The target was Excinuclease ABC subunit C from bacteria, possibly a single domain of it.

Target sequence: MYDVYILQSKTSHRYYAGSTQDLANRFDEHNRGESRSTRSGIPWVVVQVEHFETRAEAMAQEKRIKSRGIARYLAGVGKQPG

Starting minibinder sequence: MERVVVSRGFTVPVKDEEIIERLRRRLRRFLERIARELNGEYWLFMVPSKKGTSVIISLEWEED

Folding the sequences together gives this model.
């Protein structure tokens, strides 16, 4: 059980995409500065989440989002804030 | 002017959809009220997890 998520930095407005089995914990890790790749953009908010049964499906979707361009992907499929 | 963001993720040990939708509605109402009072914005996501439901909340507003 995997989530593919997209964050937006509230300081730089840049996007970050990742996947995880524990979104609540992973989100807090990003905002605590525990991930080097997102540390400079703290604070982050979640703007999109997609759920997958397998790691392979999640990795494929993460790659698709990154190759399309995260902002372009969000515009094409619509953002669904909670 | 200073931007303030409060962000938190946590898991509730509940998977029942009816209970989760009631919680979602109550959290949404609370966050809408707080965001309105602060003239700010909120985000709320609730997604399934192995141990129940992951809840992700962010609130943003500006202060002088």
């Amino acid at each position: 059980m995997y989530d593919v998520y997209i964050l937006q930095s509230k300081t730089s407005h840049r996007y970050y995409a990742g996947s995880t089995q524990d979104l609540a914990n992973r989100f807090d890790e990003h905002n605590r500065g525990e991930s080097r790749s997102t540390r400079s953009g703290i604070p982050w908010v979640v703007v999109q989440v997609e759920h997958f049964e397998t790691r392979a499906e999640a990795m494929a979707q993460e790659k698709r989002i990154k190759s399309r361009g995260i902002a372009r992907y969000l515009a094409g499929v619509g953002k669904q804030p909670g | 002017m200073e931007r303030v963001v409060v962000s938190r993720g946590f898991t509730v040990p509940v998977k029942d959809e009816e209970i989760i939708e009631r919680l979602r509605r109550r959290l949404r109402r609370f966050l809408e009220r707080i965001a309105r009072e602060l003239n700010g914005e909120y985000w709320l996501f609730m997604v399934p997890s192995k141990k129940g439901t992951s809840v992700i909340i962010s609130l943003e507003w500006e202060e002088d």

All structures and binding effects described here came from computational prediction, not from laboratory measurement.

The first variant swapped the binder's glutamate 60 to phenylalanine. Glu60, on the binder's third strand, had formed a salt bridge with Lys10 in a target loop. Against the target, this variant was predicted to perform worse than the incumbent, which was the starting design. It could not be placed reliably on the target. An uncharged ring cannot form a salt bridge, so losing the charge pair was a likely cause.

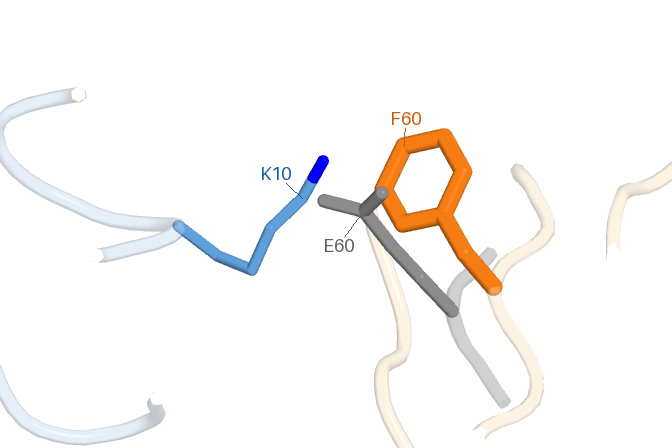
Glutamate 60 to phenylalanine beside target Lys10, with the old side chain in gray, the new one in orange and the target in blue. The close-ups each come from a single predicted structure, whose polar contacts are dashed; a bond that most other predictions lack is treated as absent in the text.

A variant combined phenylalanine 10 to tyrosine with isoleucine 56 to aspartate. The binder's Phe10, on the first strand, had only grazed target Ala24, while Ile56, on the third, had nestled against target Leu23, Ala24, Phe27 and Val46. Predicted recognition of the target was far poorer than in the incumbent, and no dependable complex emerged. Aspartate was the likelier culprit, since burying a charge among nonpolar side chains is costly, but this variant did not separate the swaps.

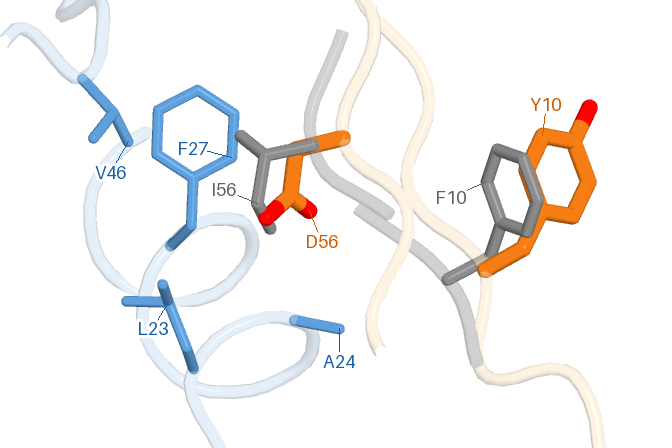
Isoleucine 56 to aspartate and phenylalanine 10 to tyrosine, laid onto the earlier design's pose, with target Leu23, Ala24, Phe27 and Val46.

Glutamate 60 to tryptophan replaced the binder's salt-bridge partner for target Lys10 with the largest aromatic side chain. The change hurt predicted binding badly, and the binder's position was left uncertain. As with phenylalanine, the negative charge was gone, and the extra bulk may have added to the cost.

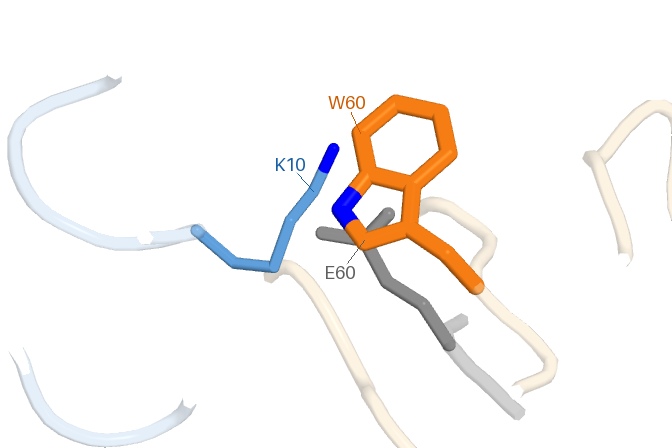
Glutamate 60 to tryptophan, shown with target Lys10.

Serine 7 to leucine was paired with serine 58 to isoleucine. The binder's Ser7, on the first strand, had rested against target Phe27 and hydrogen-bonded to the backbone of target Trp44. Ser58, on the third strand, had touched target Val45. With both swaps included, the binder was expected to underperform the incumbent by a wide margin. No trustworthy arrangement was found. Each swap traded a small hydroxyl-bearing residue for a larger greasy one, so crowding or lost hydrogen bonding could have been responsible.

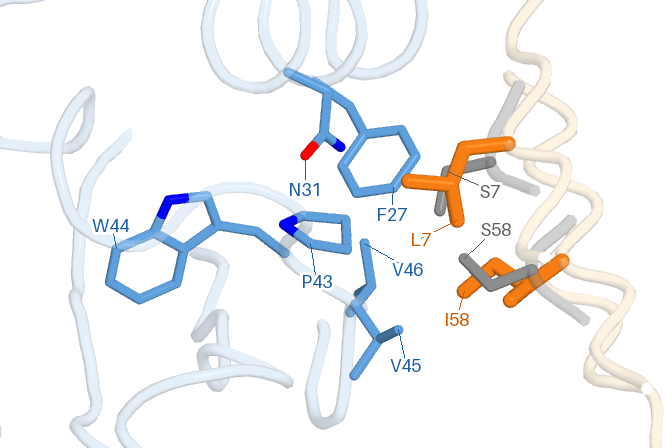
Serine 7 to leucine and serine 58 to isoleucine, with target residues including Phe27, Trp44 and Val45.

Another variant carried phenylalanine 45 to methionine and glutamate 60 to tyrosine. The binder's Phe45, on the second strand, had lain along target Val46, Val47, Gln48 and Val49 and reached Pro81, while Glu60 had paired with target Lys10. With these swaps in place, the modelled binder plausibly bound much worse than the incumbent. Its placement was unreliable. Aromatic residues at position 60 had already scored poorly on their own, so the effect of exchanging the flat ring at 45 for a flexible chain could not be judged.

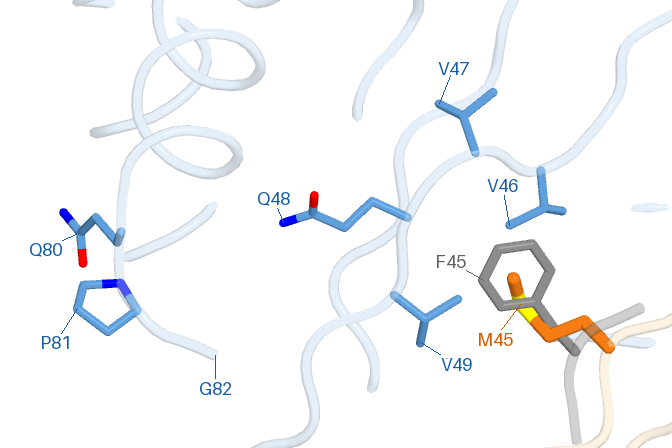
Phenylalanine 45 to methionine, with target residues including Val46 through Val49 and Pro81.

Phenylalanine 45 to alanine was tried alone, removing the binder ring that had covered the target strand from Val46 to Val49. The predicted call was worse than the incumbent. The variant had no well-defined position on the target. A methyl group cannot cover the same surface, which suggested that the ring supplied useful nonpolar contact.

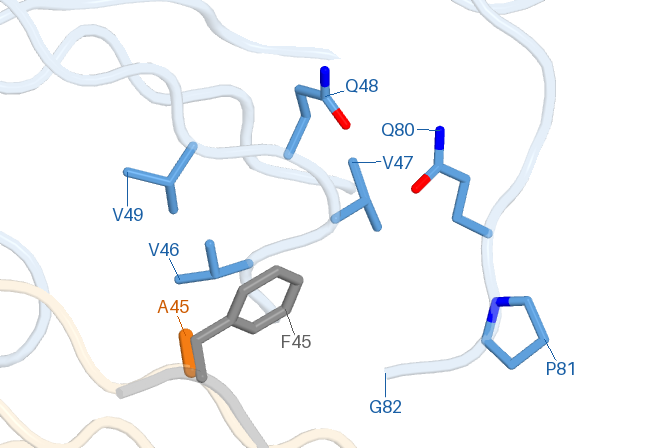
Phenylalanine 45 to alanine, with target residues including Val46 through Val49 and Pro81.

Serine 54 to methionine lengthened a side chain on the binder's third strand that had sat against Ala24 in a target helix. This variant was predicted to perform far worse against the target than the incumbent. It yielded no credible complex. Serine may have fitted where a longer side chain had no room.

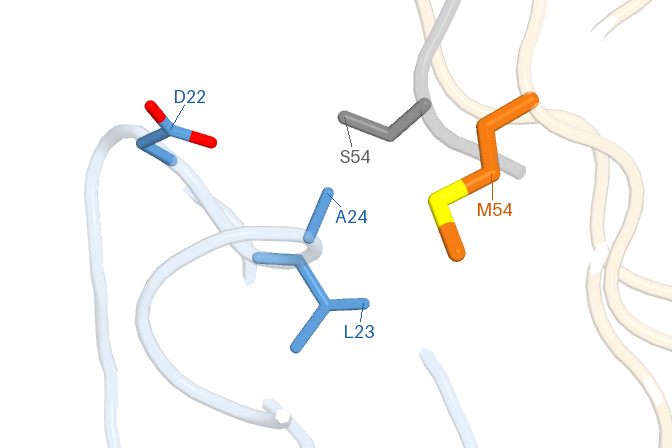
Serine 54 to methionine, with target Asp22, Leu23 and Ala24.

Arginine 8 to threonine altered a residue on the binder's first strand that had only brushed target Phe27 and Asp28. Computed recognition of the target was about equal to that of the incumbent, which was retained. Thr8 kept a faint contact with Phe27. The hydrogen bonds from binder Ser7 to the target Trp44 backbone and from the binder Gly9 backbone to target Asp28 both disappeared. Arginine had apparently contributed little, and the contacts did not explain why losing those bonds had no clear cost.

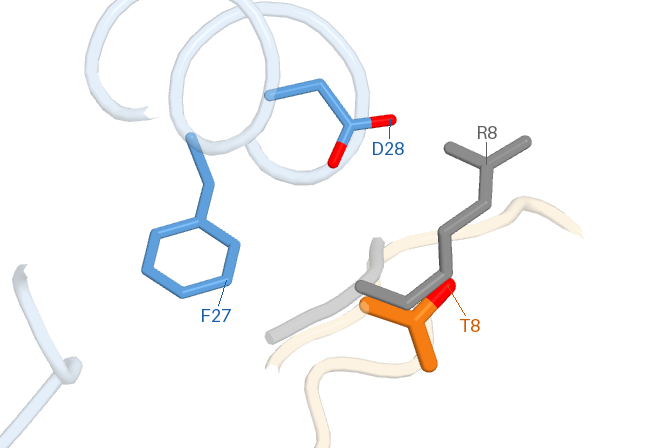
Arginine 8 to threonine, with target Phe27 and Asp28.

Serine 7 to leucine was then made by itself, at the binder position that had touched target Phe27 and bonded to the target Trp44 backbone. The change severely hurt predicted binding, and the binder could not be positioned with any certainty. This swap was therefore enough to account for the earlier result with serine 58 to isoleucine, whose own effect remained unknown. The site seemed to need a small side chain, a hydroxyl, or both.

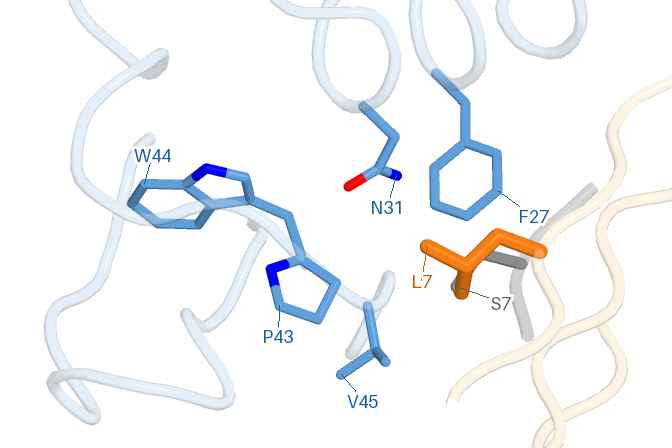
Serine 7 to leucine, with target residues including Phe27, Asn31 and Trp44.

Serine 7 to threonine came together with isoleucine 20 to threonine. The binder's Ser7 had contacted target Phe27 and the Trp44 backbone, whereas Ile20, in the binder's first helix, had made no lasting contact with the target. With both included, the binder was expected to outbind the incumbent, and this variant took its place. Thr7 stayed against Phe27 but hydrogen-bonded to target Asn31 instead of Trp44, and binder Val47 gained contact with target Asp3. Threonine keeps the hydroxyl, adds only a methyl group and suits strands well. That made position 7 a plausible source of the gain, although Thr20, still away from the target, could have acted through the binder's fold.

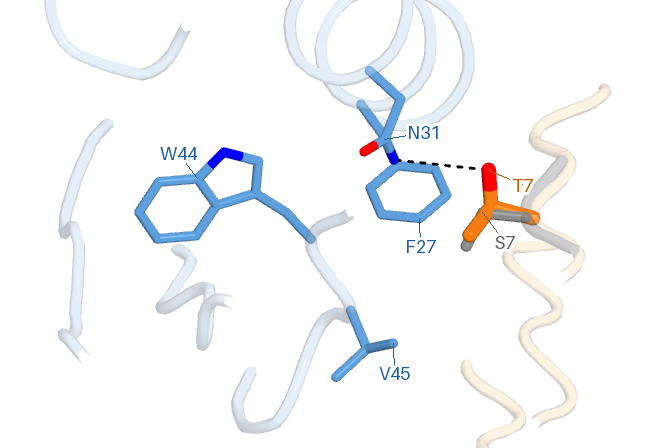
Serine 7 to threonine, with target Phe27, Asn31, Trp44 and Val45.

Isoleucine 56 to valine shortened the binder side chain that had fitted against target Leu23, Ala24, Phe27 and Val46. With valine in place, the modelled binder plausibly bound the target better, and it became the incumbent. Val56 kept Leu23, Phe27 and Val46 but no longer reached Ala24, while binder Thr7 now also leaned against target Asn31. Unlike aspartate, valine preserved the nonpolar character of the site, and its smaller size may have let the binder's sheet settle more snugly against the target helix.

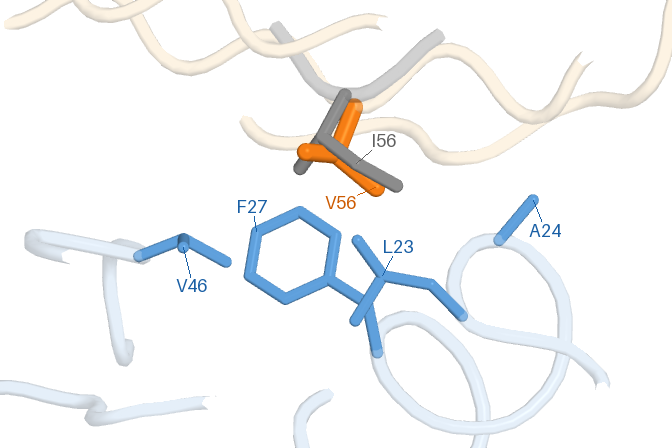
Isoleucine 56 to valine, with target Leu23, Ala24, Phe27 and Val46.

Arginine 8 to lysine kept the positive charge at a binder position that had made only glancing contact with target Phe27 and Asp28. The predicted call was better, and the variant became the incumbent. Lys8 formed a salt bridge with Asp28. Charge alone could not explain the gain, because arginine is also positive and had done about as well as threonine. Lysine's length and compact tip probably placed the charge where Asp28 could pair with it.

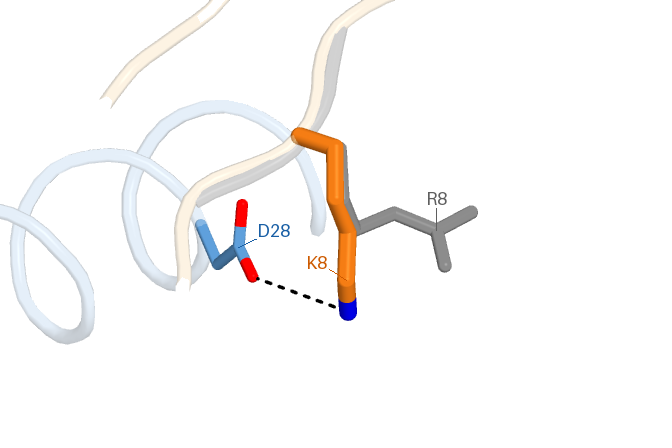
Arginine 8 to lysine, shown with target Asp28.

Phenylalanine 10 to tyrosine, this time alone, added a hydroxyl to a binder ring that had skimmed target Ala24. Against the target, the variant was predicted to perform on par with the incumbent, and it was not carried forward. Tyr10 made the same marginal contact, so the hydroxyl apparently neither found a partner on the target nor got in the way. This pointed more firmly to Asp56 as the problem in the earlier pair, though the surrounding design had since changed.

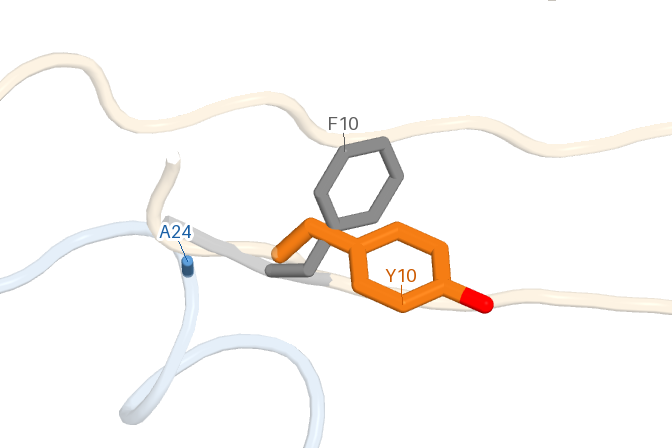
Phenylalanine 10 to tyrosine, shown with target Ala24.

Glycine 9 to lysine was combined with serine 49 to valine. The backbone of the binder's Gly9, on the first strand, had hydrogen-bonded to target Asp28, and Ser49, in a binder loop, had lightly touched target Met1. Predicted recognition was much poorer than in the incumbent, with no reliable bound structure. Glycine has no side chain and allows a close approach, so lysine may have collided with the target helix despite the attractive negative charge nearby. A cost from Val49 in the binder loop could not be excluded.

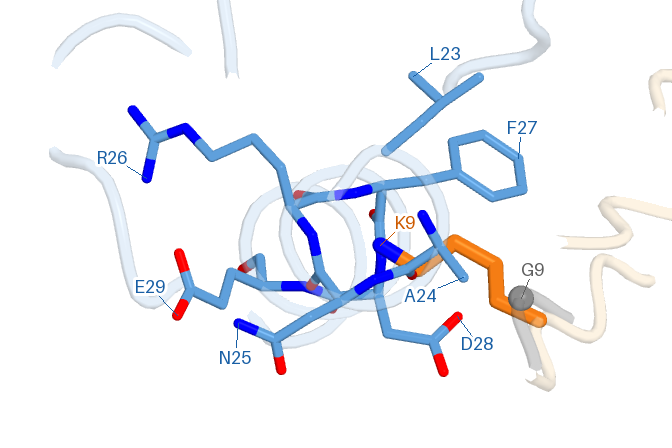
Glycine 9 to lysine, laid onto the earlier design's pose, with target Leu23 through Glu29.

Phenylalanine 45 to tyrosine was made alongside proline 48 to serine, both on the binder's second strand. Phe45 had covered target Val46 through Val49, and Pro48 had rested on target His51. Together the swaps hurt predicted binding greatly. Tyr45 nevertheless kept the ring's contacts and added hydrogen bonds to the backbone of target Val47 and Gln48. Ser48 lost His51 and only grazed target Asp3. Losing proline's contact and rigidity may have mattered, or the new bonds may not have repaid the cost of taking a hydroxyl out of water. Neither swap was isolated, but extra hydrogen bonds clearly did not guarantee a better prediction.

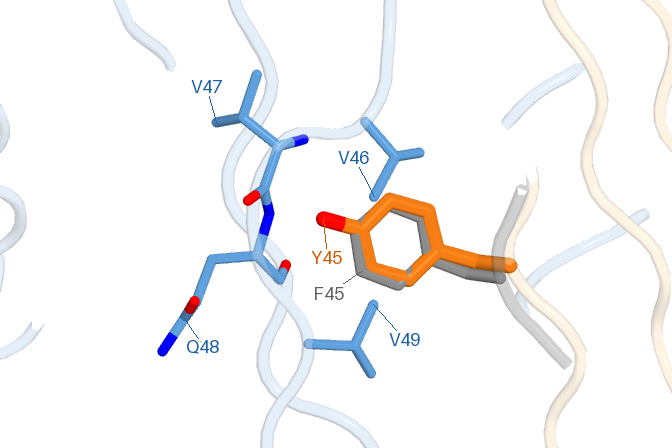
Phenylalanine 45 to tyrosine, with target Val46, Val47, Gln48 and Val49.

Serine 54 to methionine was repeated in the current incumbent, where the binder's Ser54 had been in light contact with target Asp22, Leu23 and Ala24. With methionine included, the binder was expected to fall far short of the incumbent, and again it could not be placed reliably. The same result in two backgrounds supported the idea that space near the start of this target helix was limited, even where existing contacts were slight.

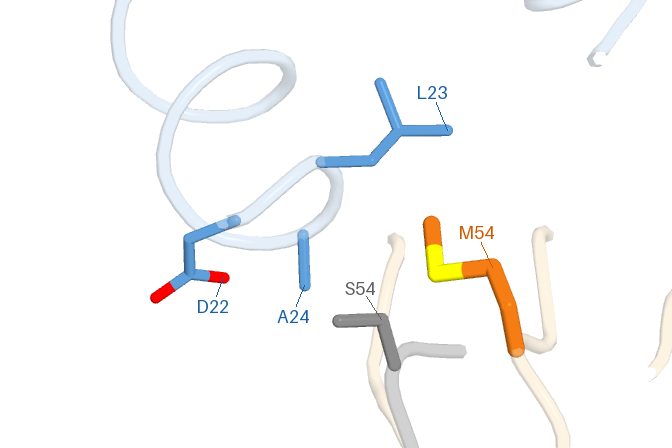
Serine 54 to methionine, with target Asp22, Leu23 and Ala24.

Isoleucine 57 to leucine rearranged the branching of a side chain on the binder's third strand that had scarcely reached target Phe27. With leucine in place, the modelled binder plausibly bound about the same, and the incumbent stayed. Leu57 was just as remote from Phe27. Neighbouring side chains on a strand point in opposite directions, so this one probably faced away from the surface that Val56 engaged.

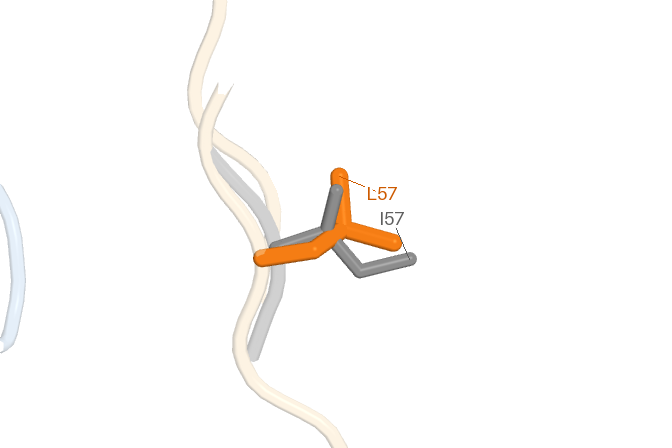
Isoleucine 57 to leucine, with no target residue near enough to be drawn.

The best design overall carried serine 7 to threonine, arginine 8 to lysine, isoleucine 20 to threonine and isoleucine 56 to valine. It was predicted to bind far better than the starting design, with a confidently modelled interface.

Final sequence: MERVVVTKGFTVPVKDEEITERLRRRLRRFLERIARELNGEYWLFMVPSKKGTSVVISLEWEED

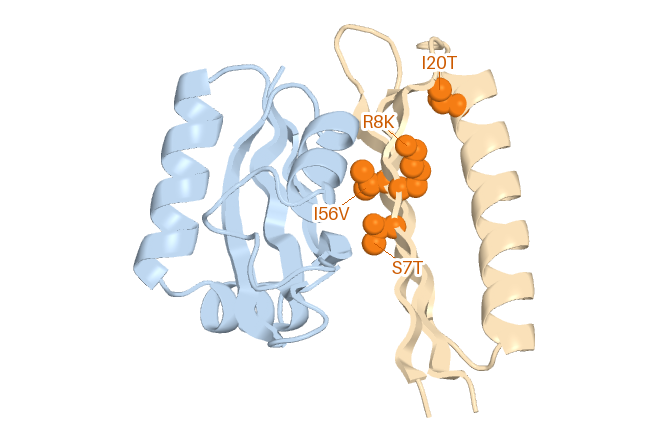
The whole final complex, with the target in pale blue, the binder in pale orange and the side chains that differ from the start as orange spheres.

The predictions favored a binder that laid its three strands across the target's Leu23 to Asn31 helix and Trp44 to Val49 strand. At the nonpolar centre, they preferred a compact valine at binder position 56 against target Leu23, Phe27 and Val46, and phenylalanine at 45 along the target strand. Binder Val5, Trp43 and Val47 added contacts with target Pro43, Val45 and Val49, respectively, though none was varied. Around this centre, the predictions favored a small hydroxyl-bearing residue at binder position 7 near target Phe27 and Asn31, lysine at 8 to pair with target Asp28, and glutamate at 60 to pair with target Lys10.

They disfavored leucine at binder position 7, methionine at 54, alanine at 45 and aromatic residues at 60. Evidence from paired swaps, which was less certain, also argued against a charge at 56 and for keeping Gly9 and Pro48. Positions 10 and 57 tolerated conservative swaps. Overall, the predictions favored closely fitting side chains and well-placed charges over added bulk.